The starting design is a 71-residue minibinder whose N-terminal loop and two helices rest against a largely helical face of its target, a hemerythrin domain-containing protein from an unclassified Caballeronia.

Target: MSTVHSPRHPDALDMLEADHRALEQLFDAFDRAGAAAPEHKQSLVQRACELLTIHAIVEEELLYPMAQDALAAQGNIDVDEAYVEHFLMTSLIDRLASLTAGEDGFDATFRMLKEHAGRHVAEEETTLFPELRRAQLDLVTLGARMDARRNALRGRIDETAMTALPH

Starting design: MRYLRGGYRASPRVFRRLKETLYGYYEEKRRLAAAATDPEEKEIYEEEARALREFIEEVEAEEEAWRRRRR

Backbone model:
Amino acid sequence: MSTVHSPRHPDALDMLEADHRALEQLFDAFDRAGAAAPEHKQSLVQRACELLTIHAIVEEELLYPMAQDALAAQGNIDVDEAYVEHFLMTSLIDRLASLTAGEDGFDATFRMLKEHAGRHVAEEETTLFPELRRAQLDLVTLGARMDARRNALRGRIDETAMTALPH
Amino acid sequence: MRYLRGGYRASPRVFRRLKETLYGYYEEKRRLAAAATDPEEKEIYEEEARALREFIEEVEAEEEAWRRRRR
């Protein structure tokens, strides 16, 4: 009998992996969008960038410090590289915010974000996350903290968008 | 989005790794463009290489500004 396949409560890594799957769906939808659908592409890119921004903040504030503490004796270089990869992703997101779908460089810049994010996701899921599961950390409690943080971040985005609107 | 971004810890290592990563992507796109036989594929790779080159220039400018502030 295998307990690996039994239903269990979602934890921090389950939440992050769900983010990764949602991101992949947005990338796939972008690839399927045609040149005649610039508003649709703009919406997909905006949603991917918002997801990645919140995802990266939560990882940097909550996951990576815990991973660094738990895996320090193992010389876990992946955490240091994750911070570098997040800086690149954030910089690409900033560039996309200055572009509009249909403009030169928009598709190319988003494809670079997709390629980079894909490599980052693969590194986390094949190396970092398995090591964190073996460390026997309280990932359920971490997941609750991450969820609360994500909700606060989404609330702040909604408030800022409302105050930035005319009227 | 940008206004919710956390701070990064800039360092010579961070800038070096970023440049290595971006130049790696740039060189890959240059190679793909040179090897492409389909003109439309070639143009896509050339556009990607151009976007990467512009981004690399921005990172290099940020690095220079950061170094000046530390000295």
């Amino acid at each position: 009998m295998s307990t690996v396949h039994s239903p269990r409560h979602p934890d921090a890594l389950d939440m992050l992996e769900a983010d990764h799957r949602a991101l992949e769906q947005l990338f796939d939808a972008f690839d399927r969008a045609g040149a005649a659908a610039p508003e649709h592409k703009q919406s997909l890119v905006q949603r991917a960038c918002e997801l990645l921004t919140i995802h990266a903040i939560v990882e940097e504030e909550l996951l990576y410090p815990m991973a660094q503490d738990a895996l320090a004796a193992q010389g876990n270089i992946d955490v240091d590289e994750a911070y570098v990869e997040h800086f690149l992703m954030t910089s690409l997101i900033d560039r996309l915010a200055s572009l509009t779908a249909g403009e030169d460089g928009f598709d190319a810049t988003f494809r670079m974000l997709k390629e980079h994010a894909g490599r980052h996701v693969a590194e986390e899921e094949t190396t970092l996350f398995p090591e964190l599961r073996r460390a026997q950390l309280d990932l359920v409690t971490l997941g609750a903290r991450m969820d609360a943080r994500r909700n606060a971040l989404r609330g702040r985005i909604d408030e800022t968008a409302m105050t930035a609107l005319p009227h | 989005m940008r206004y919710l971004r956390g701070g990064y810890r800039a360092s010579p290592r961070v800038f070096r790794r970023l440049k290595e990563t971006l130049y790696g992507y740039y060189e890959e796109k240059r190679r793909l463009a040179a090897a492409a036989t389909d003109p439309e594929e070639k143009e896509i790779y050339e556009e990607e290489a151009r976007a990467l080159r512009e981004f690399i220039e921005e990172v290099e400018a940020e690095e220079e500004a950061w170094r000046r502030r530390r000295r």

The binder's L18, L22 and F55 gather around target L88, while its Y25, K29 and E48 meet the target helix bearing R111, M112, E115 and H116. All structures and effects described here are computed predictions rather than measurements. Each mutant is built on and compared with the baseline, the best design so far.

With Y25->L/L52->A, the modelled binder appears to bind less tightly, so the baseline stands. On helix 1, Y25 hydrogen-bonds to target H116 and lies against target R119, and leucine does neither. On helix 2, alanine scarcely reaches target M112, which L52 covers. The pose shifts, and either mutation could be responsible.

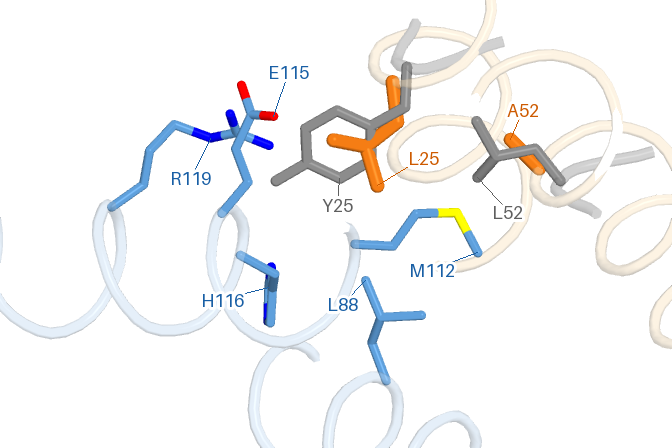
Y25->L/L52->A, with old side chains gray, new ones orange, and target L88, M112, H116 and R119 blue. Here and below, any dashes link polar atoms that lie close in one sampled model; the description keeps to bonds found in a majority of the models.

The M1->F/G7->K mutant's affinity is estimated to be close to that of the baseline, which is retained. Loop residue 1 trades target E50 and T53 for target F87, and the new lysine finds no lasting partner.

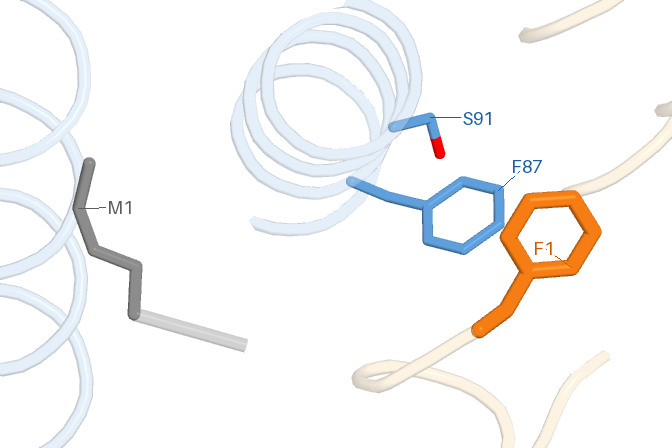
M1->F near target F87 and S91, with the old binder laid onto the new pose.

Introduce V14->F/E62->D and the result is a predicted improvement in binding, and a new baseline. Valine on helix 1 only grazes target V84, whereas phenylalanine lies against target V84 and F87, a nonpolar surface suited to a ring. Residue 62 has no steady contact in either form, making F14 the likelier contributor, though this pair cannot establish that.

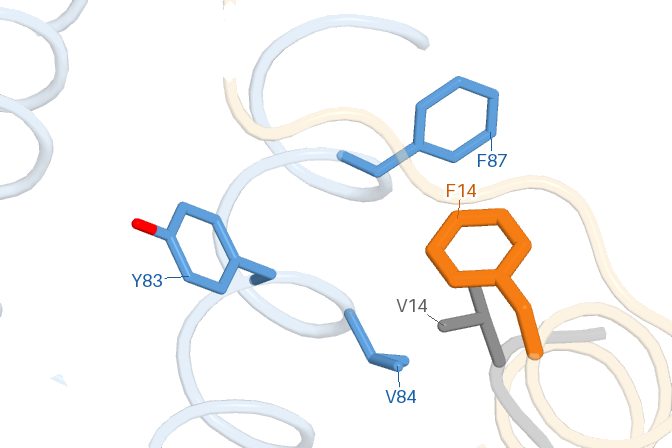
V14->F beside target Y83, V84 and F87.

M1->L/G7->D is, by prediction, probably indistinguishable from the baseline and is not kept. Leucine reaches target I157 where methionine brushes target T53, and aspartate holds no contact. Again, these loop positions seem to matter little.

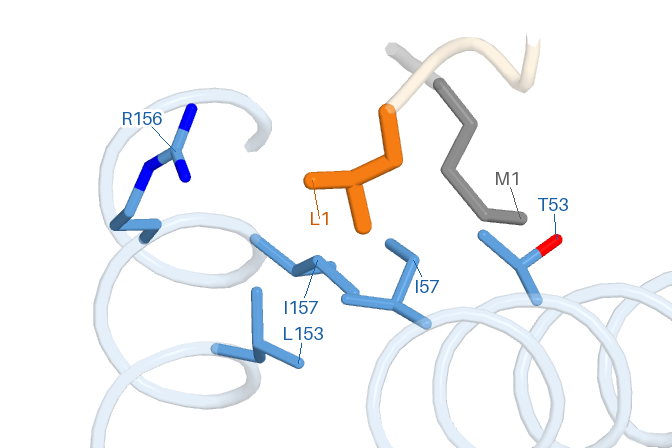
M1->L near target T53 and I157, with the old binder superposed on the new pose.

In silico, L52->S/F55->L should raise affinity, and both mutations are carried forward. Serine still touches target M112. F55 spans target L88, S91, L92 and R95, of which leucine keeps only L92. The pose shifts, and binder Y8 gains a hydrogen bond to target D80 as Y25 loses its bond to target H116. Smaller side chains on helix 2 may let the whole binder settle differently.

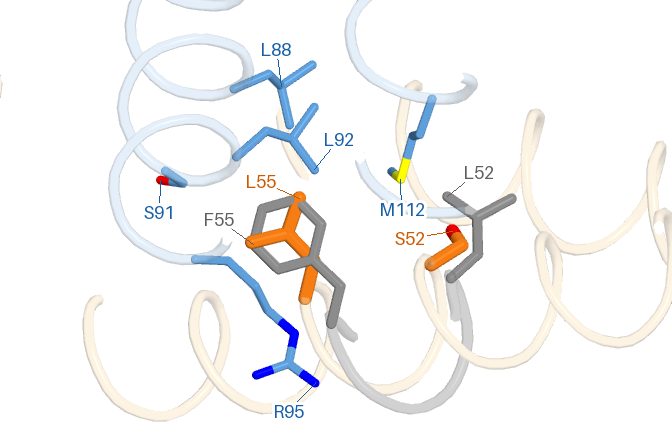
L52->S/F55->L with target L88, L92, R95 and M112.

With L22->F applied, predicted binding is greatly reduced, and the mutant is discarded. The ring keeps leucine's contact with target L88 and adds target M112, but binder E47 loses a salt bridge to target R111 and approaches the like-charged target D104. Bulk at the center of the interface may displace its edge.

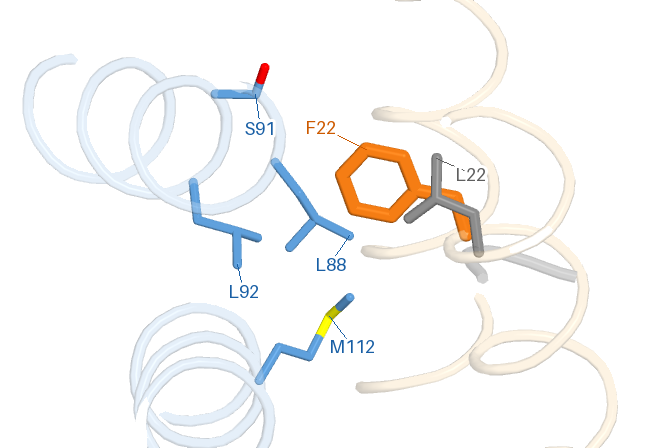
L22->F among target L88, S91, L92 and M112.

With E48->D, the binder appears in the model to bind more tightly, giving a new baseline. Aspartate preserves the salt bridge to target R111 without, in this structure, glutamate's closeness to target E115. Binder A51 takes over the contact with target A108. The shorter acid may fit more closely or ease repulsion.

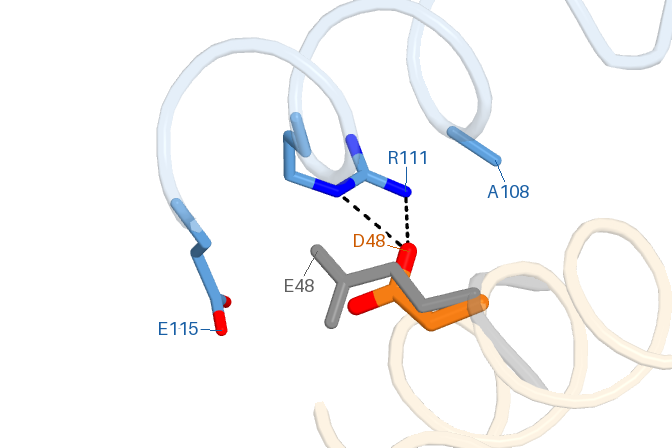
E48->D beside target A108, R111 and E115.

The affinity of T21->V/D48->L is estimated to be lower than that of the baseline, which stays. Residue 21 skims the target either way. L48 lies against target A108, R111 and M112, but both D48 and E47 lose their salt bridges to target R111. Nonpolar contact seems a poor substitute for charge pairing here, although valine may share the blame.

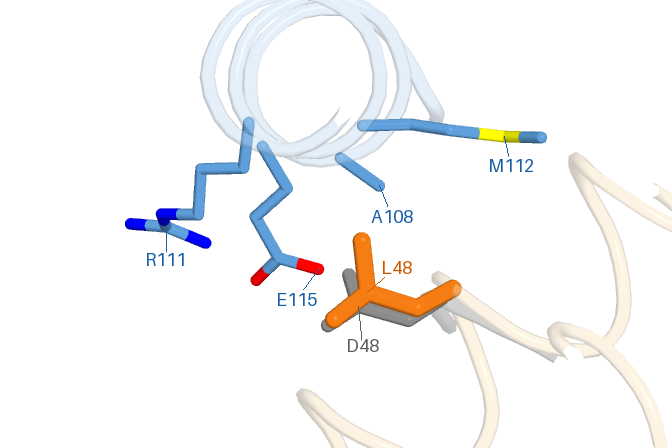
D48->L with target A108, R111, M112 and E115.

Introducing F14->V/D62->E brings a decline in computed binding, so F14 and D62 remain. Valine holds target V84 but lets go of target F87, and residue 62 loses its faint touch on that same ring. Binder R5 also gives up its salt bridge to target E60.

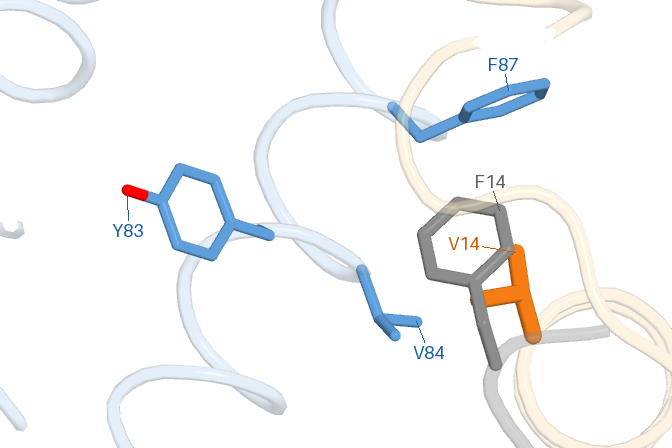
F14->V beside target Y83, V84 and F87.

Y25->L/L55->F is predicted to be far looser than the baseline and is set aside. Tyrosine covers target M112, E115 and H116, of which leucine reaches only H116. Residue 55 adds target L88 and M112 to its contacts, while binder S52 leaves the latter. Lost coverage at 25 and crowding at 55 could both contribute.

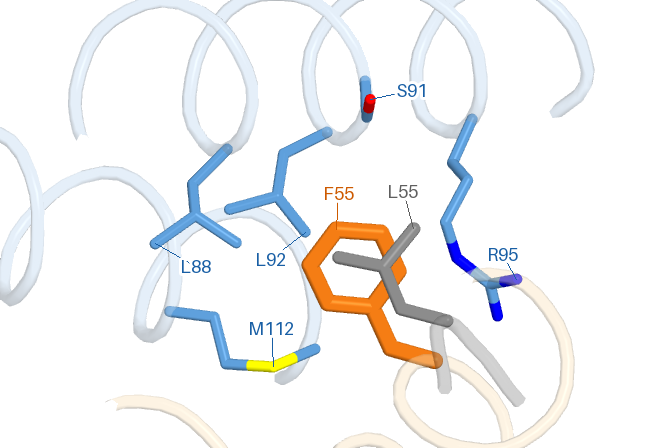
L55->F among target L88, S91, L92 and M112.

In silico, R5->G/F14->V should lower affinity, leaving the baseline unchanged. R5 lies along target I57, E60 and E61, pairing its charge with E60, and its backbone hydrogen-bonds to target E60 and Y83. Glycine merely brushes target I57. Valine still meets target V84 and F87, so the visible loss is mainly in the loop, but the two effects cannot be separated.

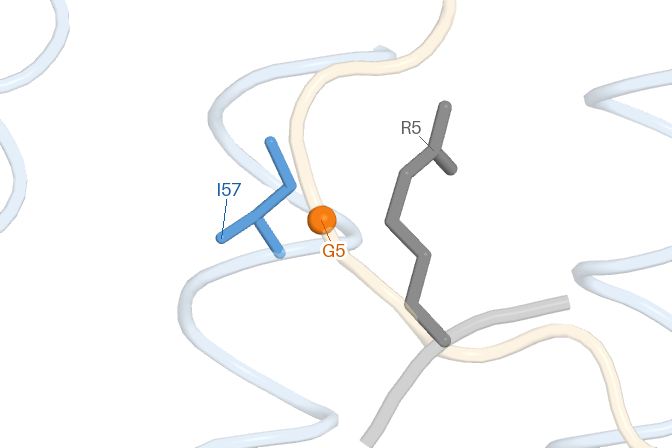
R5->G near target I57, with the old binder laid onto the new pose.

With L18->A/L22->A applied, binding is expected to be enhanced, and this mutant becomes the baseline. Of target V84, F87 and L88, residue 18 keeps only F87, and residue 22 nearly leaves L88. Meanwhile, binder T21, Y25 and K29 gain contacts with target L88, R119 and M112, respectively. Trimming helix 1 plausibly lets these neighbors sit closer.

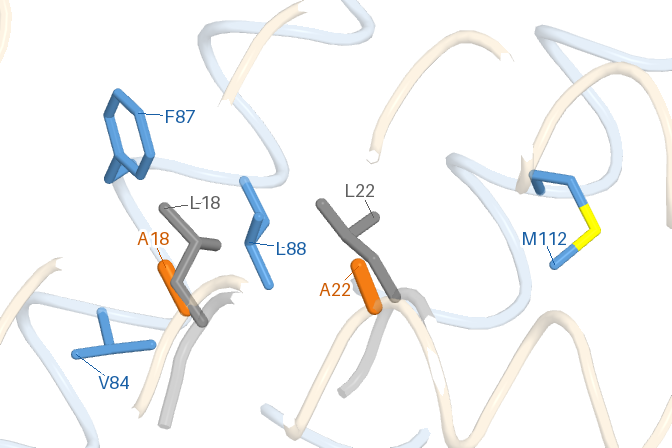
L18->A/L22->A facing target V84, F87, L88 and M112.

With K29->L, the modelled binder appears to bind just as tightly, and lysine is retained. Leucine stays against target M112 but cannot form the salt bridge to target E115, suggesting that this bridge adds little on balance.

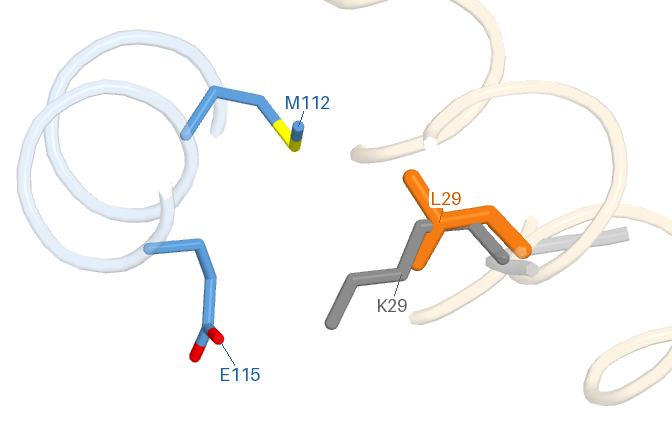
K29->L beside target M112 and E115.

The A22->W/V59->A mutant's affinity is estimated to fall below the baseline's, and it is dropped. Tryptophan spreads over target L88, L92 and M112, but the pose shifts and binder residues 18 and 59 both lose target F87. This fits the idea of limited room at 22, though shortening V59 may also cost something.

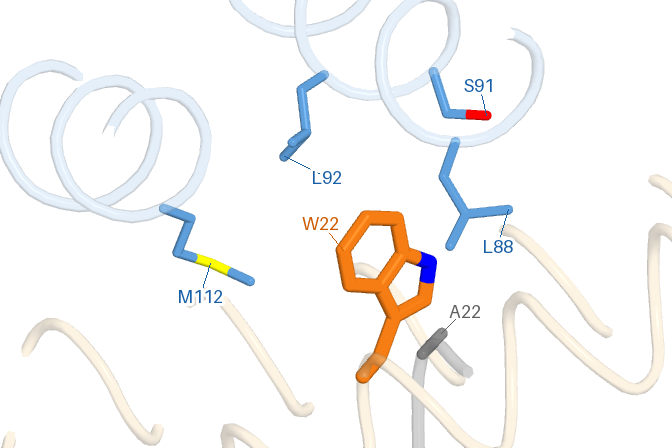
A22->W among target L88, S91, L92 and M112.

Introduce S52->T/D62->E and there is no appreciable shift in predicted binding, so neither is adopted. Both mutations conserve side-chain chemistry and contacts: residue 52 still grazes target M112, and residue 62 still rests on target F87.

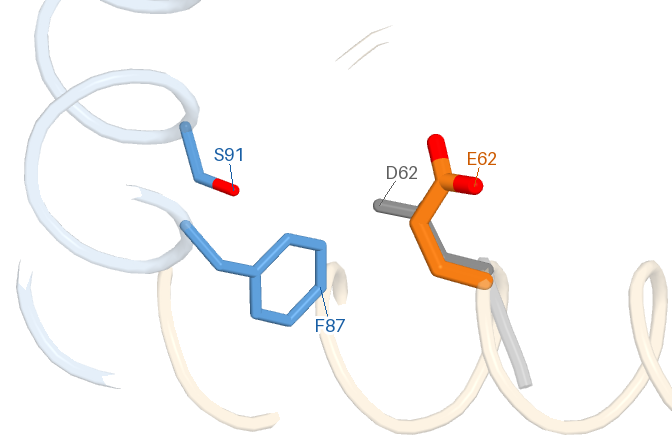
D62->E near target F87 and S91.

E47->M is, as modelled, probably indistinguishable from the baseline, which is kept. Methionine forfeits the salt bridge to target R111 and only skims that residue and target A108. Binder D48 may be partner enough for the arginine.

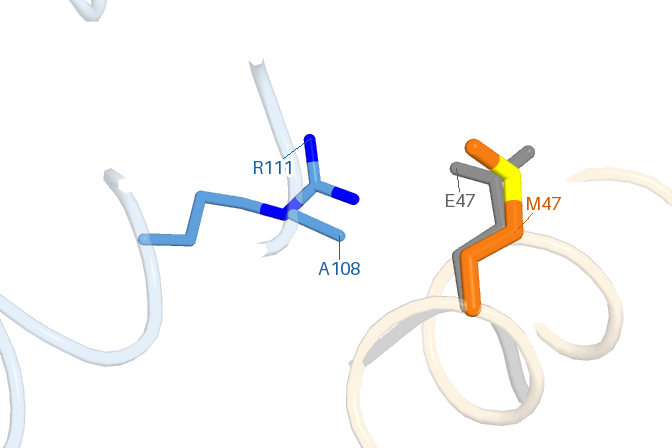
E47->M beside target A108 and R111.

In silico, F14->V should lower affinity, so phenylalanine stays. Its ring spans target Y83, V84 and F87, whereas valine reaches only the last. The pose shifts, breaking the links from binder R5 and Y8 to target E60 and D80. Made alone, this mutation isolates the value of F14, which may also help position the loop.

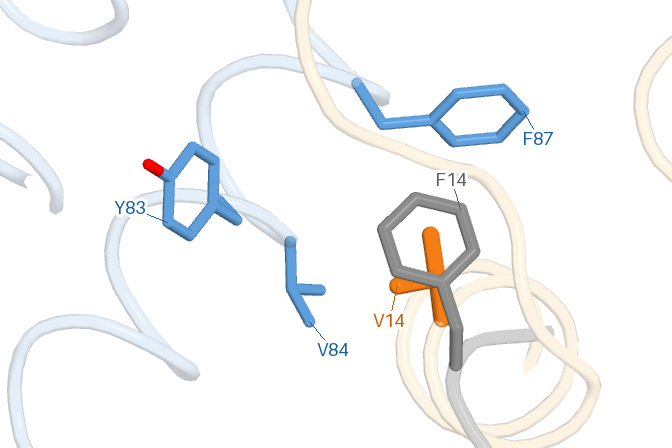
F14->V with target Y83, V84 and F87.

The best design overall carries V14->F/L18->A/L22->A/E48->D/L52->S/F55->L/E62->D. Its interface is confidently modelled, and its predicted binding is far better than that of the starting design.

Final design: MRYLRGGYRASPRFFRRAKETAYGYYEEKRRLAAAATDPEEKEIYEEDARASRELIEEVEADEEAWRRRRR

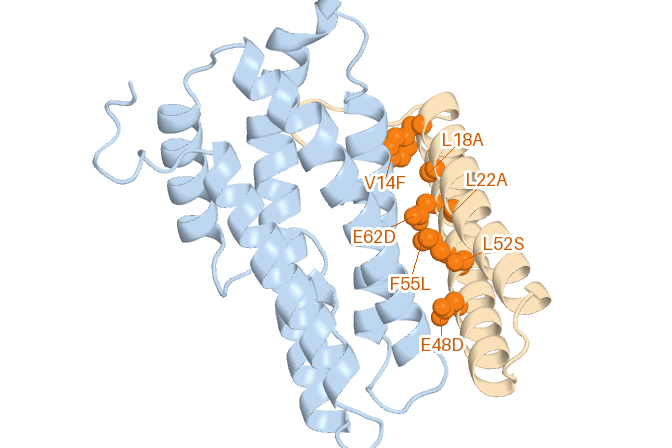
The final complex, with the target pale blue, the binder pale orange and side chains that differ from the start as orange spheres.

Against this target, the predictions favor phenylalanine at binder position 14, covering target Y83, V84 and F87, and a short acid at 48, paired with target R111. Single mutations support both. Paired mutations suggest, less firmly, keeping arginine at 5 for target E60 and tyrosine at 25 for the surface around target H116. Opposite target L88, L92 and M112, they favor smaller side chains: alanine at 18 and 22, serine at 52 and leucine at 55. Positions 1, 7, 29 and 47 tolerate the replacements tried.

The predictions disfavor an aromatic ring at 22, valine at 14 and, more tentatively, a nonpolar residue at 48 or phenylalanine at 55. Added bulk seems useful where it reaches uncovered surface, and costly in the center, where it may hold the rest of the binder away.